# A nanobody at a lysine-rich site

A glutamate juts from a helix into a site otherwise crowded with lysines. The protein carrying it, a putative pterin-4-alpha-carbinolamine dehydratase, is our target, and our binder is a nanobody. Every structure and outcome here comes from computation, and none from measurement.

Here is the target: MATQTPEPQSPETLTKKKCEPCEGGVDPYTREQSEAQLKNLPGWKLTDDGQRIRKQWTVKDFMAGMDFFNKCAEVAEADGHHPDLHIEGYRNASVELWTHAIGGLSENDFILAAKIDQLPIETKE

And the starting nanobody: QVQLQESGGGLVQAGGSLRLSCAVSGITSPILLTYWYRQAPGKQRELVAIILYSGSTNYADSAKGRFTISRDNTKNTVYLQMDNLKPEDTAVYYCNAIADGAEYWGQGTQVTVSS

Folding the sequences together gives this model.
Amino acid sequence: MATQTPEPQSPETLTKKKCEPCEGGVDPYTREQSEAQLKNLPGWKLTDDGQRIRKQWTVKDFMAGMDFFNKCAEVAEADGHHPDLHIEGYRNASVELWTHAIGGLSENDFILAAKIDQLPIETKE
Amino acid sequence: QVQLQESGGGLVQAGGSLRLSCAVSGITSPILLTYWYRQAPGKQRELVAIILYSGSTNYADSAKGRFTISRDNTKNTVYLQMDNLKPEDTAVYYCNAIADGAEYWGQGTQVTVSS
Repeated sequence: MATQTPEPQSPETLTKKKCEPCEGGVDPYTREQSEAQLKNLPGWKLTDDGQRIRKQWTVKDFMAGMDFFNKCAEVAEADGHHPDLHIEGYRNASVELWTHAIGGLSENDFILAAKIDQLPIETKE
Repeated sequence: QVQLQESGGGLVQAGGSLRLSCAVSGITSPILLTYWYRQAPGKQRELVAIILYSGSTNYADSAKGRFTISRDNTKNTVYLQMDNLKPEDTAVYYCNAIADGAEYWGQGTQVTVSS
């Protein structure tokens, strides 16, 4: 239902929304729609195939990354929409979002990105 | 400054009910996420329930079916309704809130369930 004429949403608008179950048959965001929305989500980047968004942080230490991801998990479990989480090189944390049911990006991916951006994270300054 | 104040704790017999409140003051941003945690003597703090601003919730297995988290956004208050209480629910209950990249904790309220 949520693919109508997407004026890019503010982070404030996105964080107030629930992730709704995404049934198959809903069209994924186009590259243009995704790029427009990402202007409101600093640091999130579209993958080369246009099917996922990703953000990366250099965290203070491994446990800071784990603490951050545990908070991501809590949001994801409550909303019923789940990211891919990576820690590589013990301090390189990244989050990747996509909607499995449609093989691309849905509004849920941007909603969750906006919520993740509000979580506390200890980064290497 | 932002403050979280828990209330509603007390002594109750097994099978009884309590309603906890977590009132938030000193904040102008919407609260993204509020948790209830609990900690029994000699045990590690454990998550009980979560509610998001949008109303989405999740519960620890020990709370499912017995506890209900809810919020009143107009009062910046989150509630934990605890029904069918058991002695193992005895703990200090803490609220914890996340808003705009910052995390805040209350001082806790004691819940004691007698057998």

Numbering runs sequentially along each chain, without an antibody scheme. The glutamate is target Glu74, on a helix with Lys71, Val75, Ala78 and Asp79. The site also includes Lys16 through Lys18, and the stretch from Lys115 to Pro120. Substitutions are always in the binder, and each mutant is built on, and compared with, the best design so far: the incumbent.

## The lysine cluster and the Glu74 helix

We begin with Ser54Asp and Ile98Phe. Ser54, in CDR2, nestles against target Lys16, Lys17 and Lys18, while Ile98, in CDR3, meets target Lys71, Leu119 and Pro120. My read of the prediction is a large loss in affinity. The model cannot place this mutant reliably, so we have no contacts to explain it, and we keep the starting design.

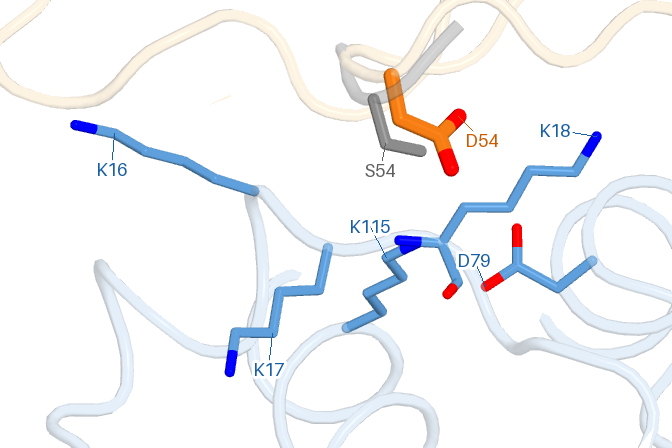
Ser54Asp near target Lys16, Lys17 and Lys18, with the old side chain gray, the new one orange and target residues blue. The close-ups each come from a single predicted structure, whose polar contacts are dashed; the text follows the consensus of the predictions, so the two can differ.

Next come Leu33Met, Leu52Phe, Tyr53Glu and Ser54Gly. Leu33, in CDR1, grazes target Val75 and Leu119. In CDR2, Leu52 rests on target Lys115, Tyr53 on Lys16, and Ser54 on the lysine cluster. Bearing these substitutions, the binder is predicted to bind far less strongly. Met33 reaches target Val75, Phe52 moves to Val75 and Ala78, and Glu53 hydrogen-bonds to Thr15. But Gly54 all but leaves the lysines, and binder Ser56 loses target Ala78 and Asp79, so CDR2 may be poorly seated.

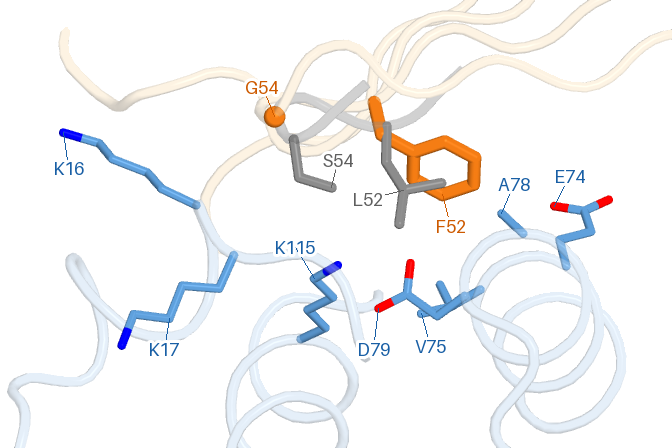
Leu52Phe and Ser54Gly with target Lys16, Val75, Ala78 and Lys115.

Now take Tyr35Asp, Leu52Ile and Asp100Gln. Tyr35 lies against target Glu74 and hydrogen-bonds to it, Leu52 touches Lys115, and Asp100, in CDR3, skims Gln118. In the model, these changes render the binder less sticky. Ile52 shifts to target Ala78, Gln100 stays peripheral, and binder Tyr37 and Leu47 take up contact with Glu74. Asp35, however, puts a negative charge beside that glutamate, and repulsion is a plausible cost.

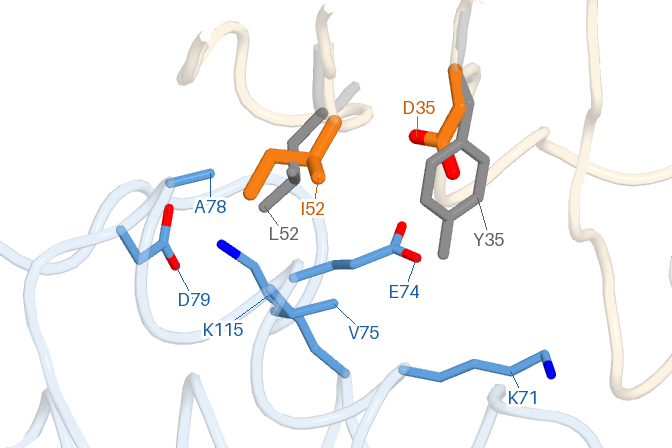
Leu52Ile and Tyr35Asp with target Glu74, Ala78 and Lys115.

We evaluate Leu32Lys, Tyr35Asp and Ser54Phe. Leu32, in CDR1, leans on target Lys115 and Gln118, Tyr35 holds Glu74, and Ser54 sits by the lysine cluster. This mutant is predicted to bind much more weakly than the incumbent. No trustworthy pose emerges. Like charges near target Lys115 and Glu74, or crowding by the new ring, are only possibilities.

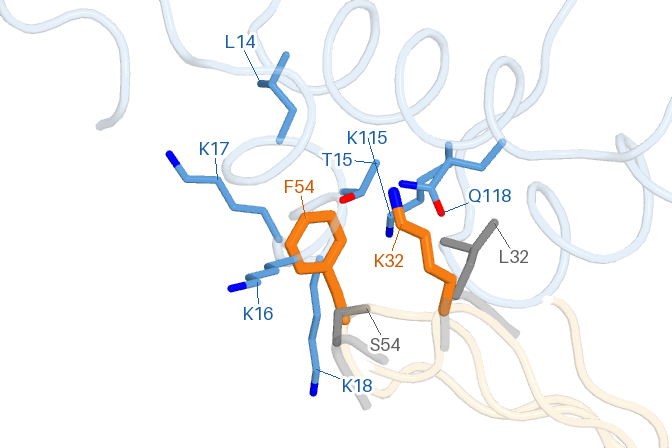
Ser54Phe and Leu32Lys, laid onto the incumbent's pose, near target Lys16, Lys17, Lys18 and Lys115.

## Around Gln118 and Lys115

Consider Leu32Phe with Gly101Arg. Leu32 touches target Lys115 and Gln118, and Gly101, in CDR3, makes a backbone-to-backbone hydrogen bond with Gln118. The predicted effect on binding is positive, and this mutant becomes the incumbent. Phe32 adds target Val75 and Leu119. Arg101 keeps the backbone bond, adds one to the backbone of target Asp117, and lies along Gln118 and Leu119. CDR2 loosens a little, but the extra coverage probably outweighs that. We cannot divide the credit.

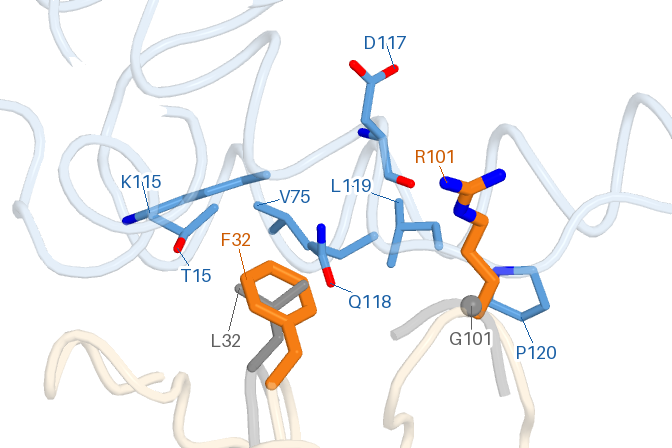
Leu32Phe and Gly101Arg with target Val75, Lys115, Asp117, Gln118 and Leu119.

Then we have the reversion Phe32Leu, with Tyr53Phe and Ser56Gly. Phe32 spans target Val75, Lys115, Gln118 and Leu119. Tyr53 rests on target Lys16, while Ser56 touches Ala78 and hydrogen-bonds to Asp79. I read this prediction as a gain in affinity, so all three carry forward. Leu32 gives up Val75, Phe53 keeps Lys16, and Gly56 makes only glancing contact. Meanwhile binder Leu52 leaves target Lys115 for Val75, Ala78 and Asp79. Perhaps the glycine lets CDR2 settle against the helix.

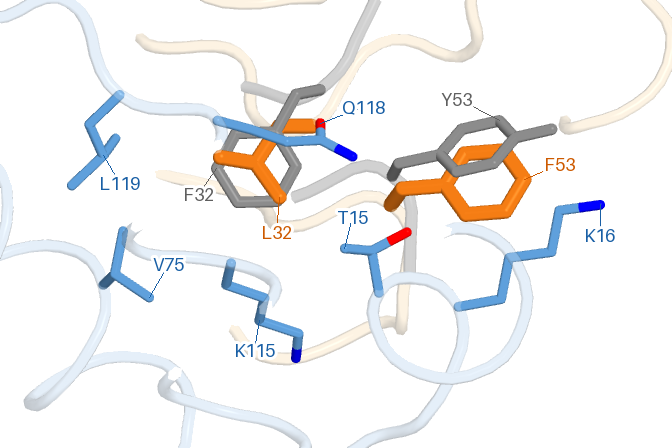
Phe32Leu and Tyr53Phe with target Lys16, Val75, Lys115 and Gln118.

## Along the Glu74 helix

Our next mutant combines Ile50Thr, Ser54Asp and Gly56Ala, all in CDR2. Ile50 sits against target Glu74, and Gly56 brushes Lys18 and Ala78. Ser54, still against the lysine cluster, now hydrogen-bonds to target Lys115 and the Lys17 backbone. With these substitutions, the binder is expected to bind far less strongly. Thr50 loses Glu74, Ala56 meets Ala78, and binder Leu32 slips off Gln118. Asp54 forms a salt bridge with Lys115 but also approaches target Asp79. Even among lysines, an acid may meet a repelling neighbor.

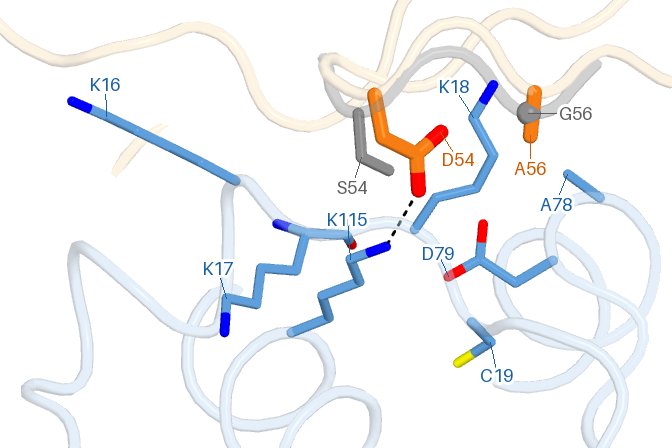
Ser54Asp and Gly56Ala with target Lys17, Lys18, Ala78, Asp79 and Lys115.

Now for Tyr35Leu, Ile98Val and Asp100Asn. Tyr35 hydrogen-bonds to target Glu74, Ile98 contacts Lys71, Leu119 and Pro120, and Asp100 skims Gln118. In the model, these leave the binder about as sticky as before, and the incumbent stays. Val98 keeps the same partners, and Asn100 gains a backbone hydrogen bond to Gln118. Leu35 loses Glu74, but the binder's framework residue Leu47 moves against it, which may compensate.

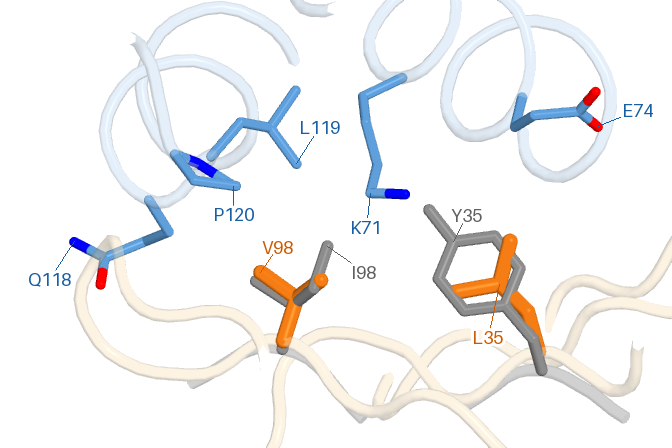
Ile98Val and Tyr35Leu with target Lys71, Glu74, Leu119 and Pro120.

We also evaluate Tyr35Leu and Ile98Val on their own, again replacing the residues that meet target Glu74 and the Lys71, Leu119 and Pro120 patch. This mutant is predicted to bind about as strongly as the incumbent and is not kept. Binder Leu47 again covers Glu74, while Val98 lets go of Lys71. Asp100 makes the backbone bond to Gln118 here too, so that bond does not require asparagine.

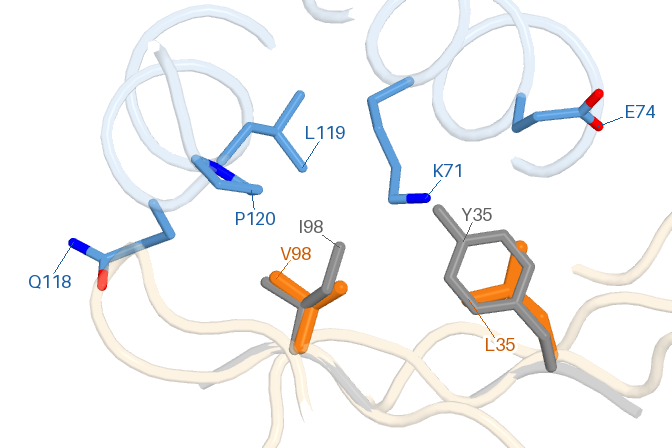
Ile98Val and Tyr35Leu beside target Lys71, Glu74, Gln118 and Leu119.

## From Lys16 across to Leu119

Here are Pro30Phe, Gly56Ala, Asn58Thr and Arg101Ala. Pro30, in CDR1, has no lasting partner. In CDR2, Gly56 brushes target Lys18 and Ala78, and Asn58 rests on Glu77 and Ala78. Arg101 grips target Asp117 through Leu119. The computed effect on binding is strongly negative. Phe30 reaches target Glu12, Thr15 and Lys16, and Ala56 presses on Lys18 and Ala78. But Ala101 keeps only the backbone bond to Gln118, Thr58 withdraws, and binder Leu52 loses Val75 and Asp79. These scattered losses probably outweigh the gains.

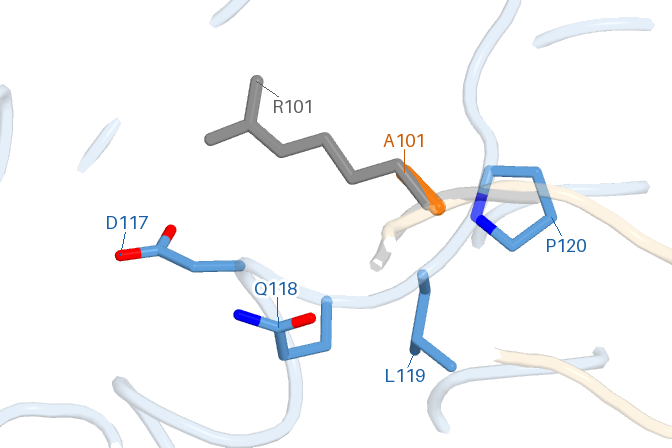
Arg101Ala with target Asp117, Gln118 and Leu119.

Next, Pro30Asp and Asp100Asn change peripheral positions: Pro30 is unengaged, and Asp100 just skims target Gln118. My read is that predicted affinity shows no real difference, so the incumbent holds. Asp30 forms a salt bridge with target Lys16, and Asn100 remains marginal. An ion pair at the rim may barely repay the water it displaces.

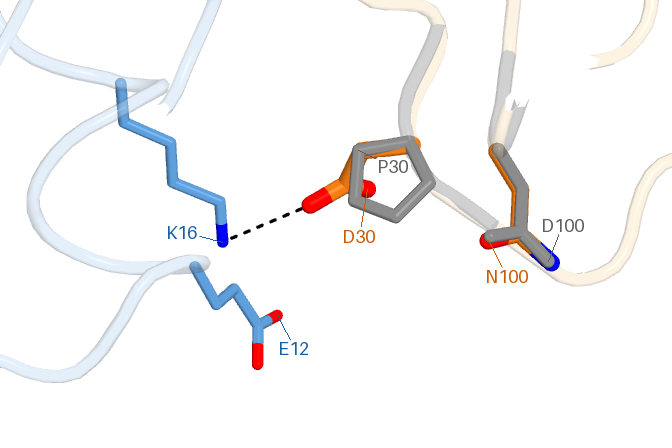
Pro30Asp and Asp100Asn, with target Glu12 and Lys16.

We turn to Leu33Phe, Leu52Val and Ile98Tyr. Leu33 grazes target Val75 and Leu119, Leu52 covers Val75, Ala78 and Asp79, and Ile98 meets Lys71, Leu119 and Pro120. Carrying these substitutions, the binder is predicted to bind far less strongly. Its placement is uncertain, so contacts cannot tell us why, though the new rings might crowd the interface.

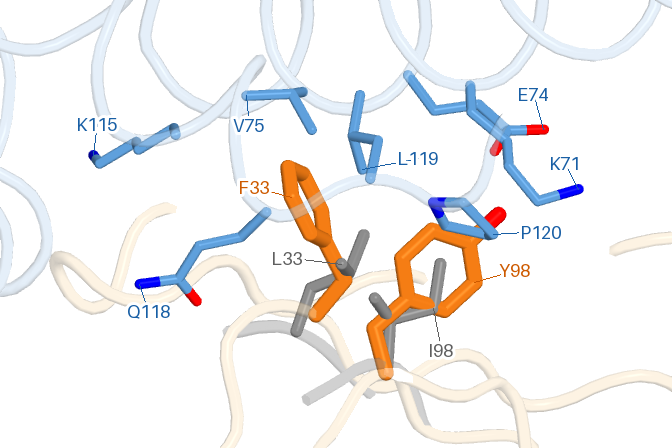
Ile98Tyr and Leu33Phe, laid onto the incumbent's pose, near target Lys71, Val75 and Leu119.

Leu52Met and Ile98Lys revisit the side chains that cover target Val75 and Leu119, respectively. In the model, they make the binder much less sticky. Again we get no dependable pose. A lysine could be unwelcome between nonpolar Leu119 and positive Lys71, but the methionine may contribute too.

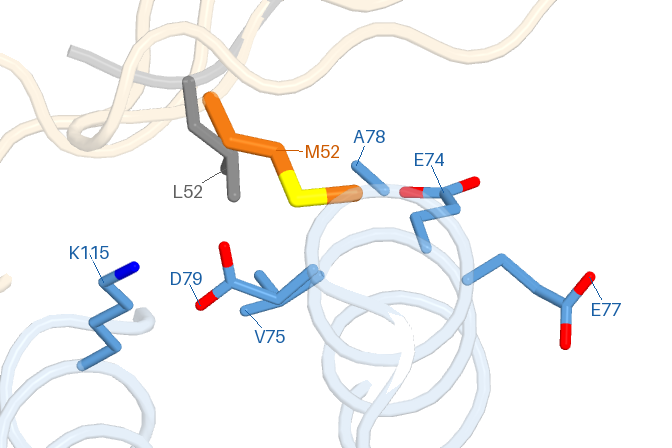
Leu52Met, laid onto the incumbent's pose, near target Val75, Ala78 and Asp79.

## Glu74 and the backbone around Gln118

We evaluate Tyr35Asn, Ile50Val, Asn58Phe and Arg101Asn. Tyr35 and Ile50 meet target Glu74, Asn58 meets Glu77 and Ala78, and Arg101 holds Asp117 through Leu119. This mutant is expected to bind about as strongly as the incumbent, which stays. Asn35 still hydrogen-bonds to Glu74, now joined by binder Tyr37, and Val50 and Phe58 keep their partners. Asn101 hydrogen-bonds along the target backbone from Asp117 to Leu119, suggesting that this position can do without a charge.

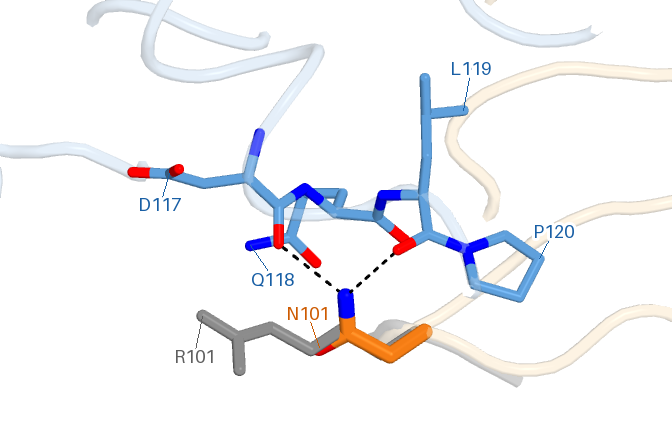
Arg101Asn with target Asp117, Gln118 and Leu119.

Now combine Pro30Asp, Leu33Ala, Tyr35Leu and Asp100Asn. Pro30 is unengaged, Leu33 grazes target Val75 and Leu119, Tyr35 holds Glu74, and Asp100 skims Gln118. The predicted effect on binding is positive, giving us a new incumbent. Asp30 pairs with target Lys16, Asn100 makes the backbone bond to Gln118, and binder Leu47 covers Glu74. Ala33 and Leu35 make no lasting contact, and binder Ile98 retains only Leu119. The contacts don't readily explain the gain. Only Leu33Ala is absent from the earlier neutral mutants, so it may relieve crowding, but it is never tested alone.

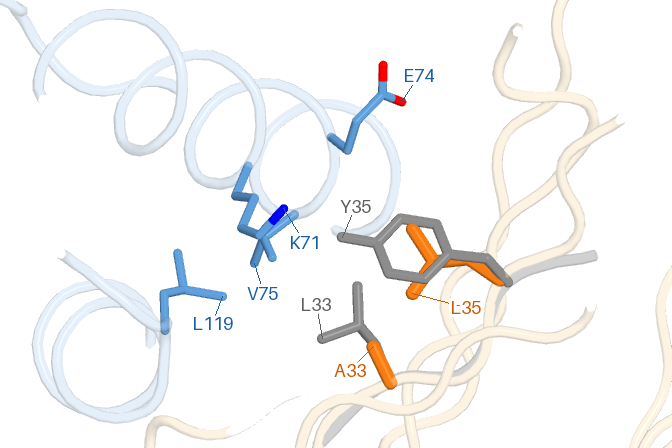
Tyr35Leu and Leu33Ala with target Glu74, Val75 and Leu119.

Take Phe53Ala and Arg101Met. Phe53 rests on target Lys16. Arg101 engages target Asp117 and Gln118, but now also lies near the positive Lys55. I read the prediction as no real change in affinity, and we keep the incumbent. Ala53 loses Lys16. Met101 gives up Asp117 but keeps both its backbone bond and its contact with Gln118. Removing the repulsion from Lys55 may offset those losses.

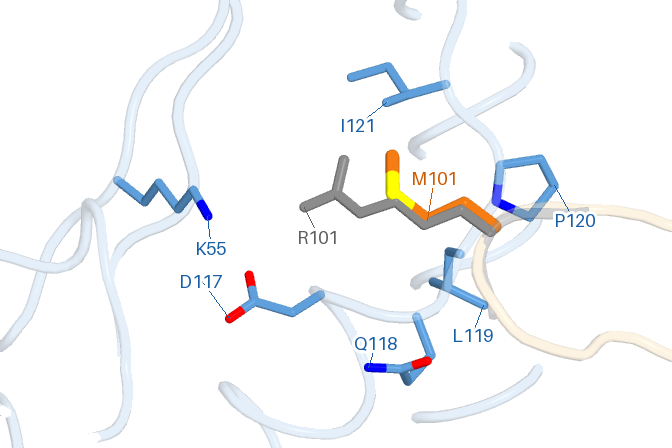
Arg101Met with target Lys55, Asp117 and Gln118.

## What this target wants

The best design carries Pro30Asp, Leu33Ala, Tyr35Leu, Tyr53Phe, Ser56Gly, Asp100Asn and Gly101Arg. It has a confidently modelled interface and is predicted to bind far better than the start.

Its sequence is: QVQLQESGGGLVQAGGSLRLSCAVSGITSDILATLWYRQAPGKQRELVAIILFSGGTNYADSAKGRFTISRDNTKNTVYLQMDNLKPEDTAVYYCNAIANRAEYWGQGTQVTVSS

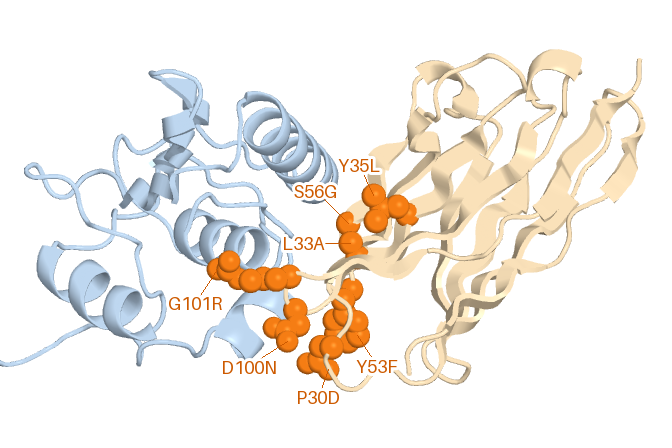
The final complex, with the target pale blue, the binder pale orange, and side chains that differ from the start as orange spheres.

Because these substitutions come in groups, our lessons are inferences. The predictions favor aliphatic side chains across the middle: binder Leu32 against target Lys115 and Gln118, Leu47 and Ile50 against Glu74, Leu52 over Val75 and Ala78, and isoleucine or valine at 98 against Leu119. They favor small residues at binder positions 33, 54 and 56, with Ser54 hydrogen-bonding to target Lys115.

Binder position 101 bonds to the Gln118 backbone and seems to want a side chain that can lie along that residue, whether arginine, asparagine or methionine. Binder Glu103 keeps its salt bridge to target Lys71, while the one from Asp30 to Lys16 appears optional.

The predictions argue against aspartate at binder position 35 or 54, near target Glu74 and Asp79, and against rings or lysine at 98. Every mutant that replaces Leu52 or Ser54 is also predicted to bind more weakly, so those are the residues to leave in place.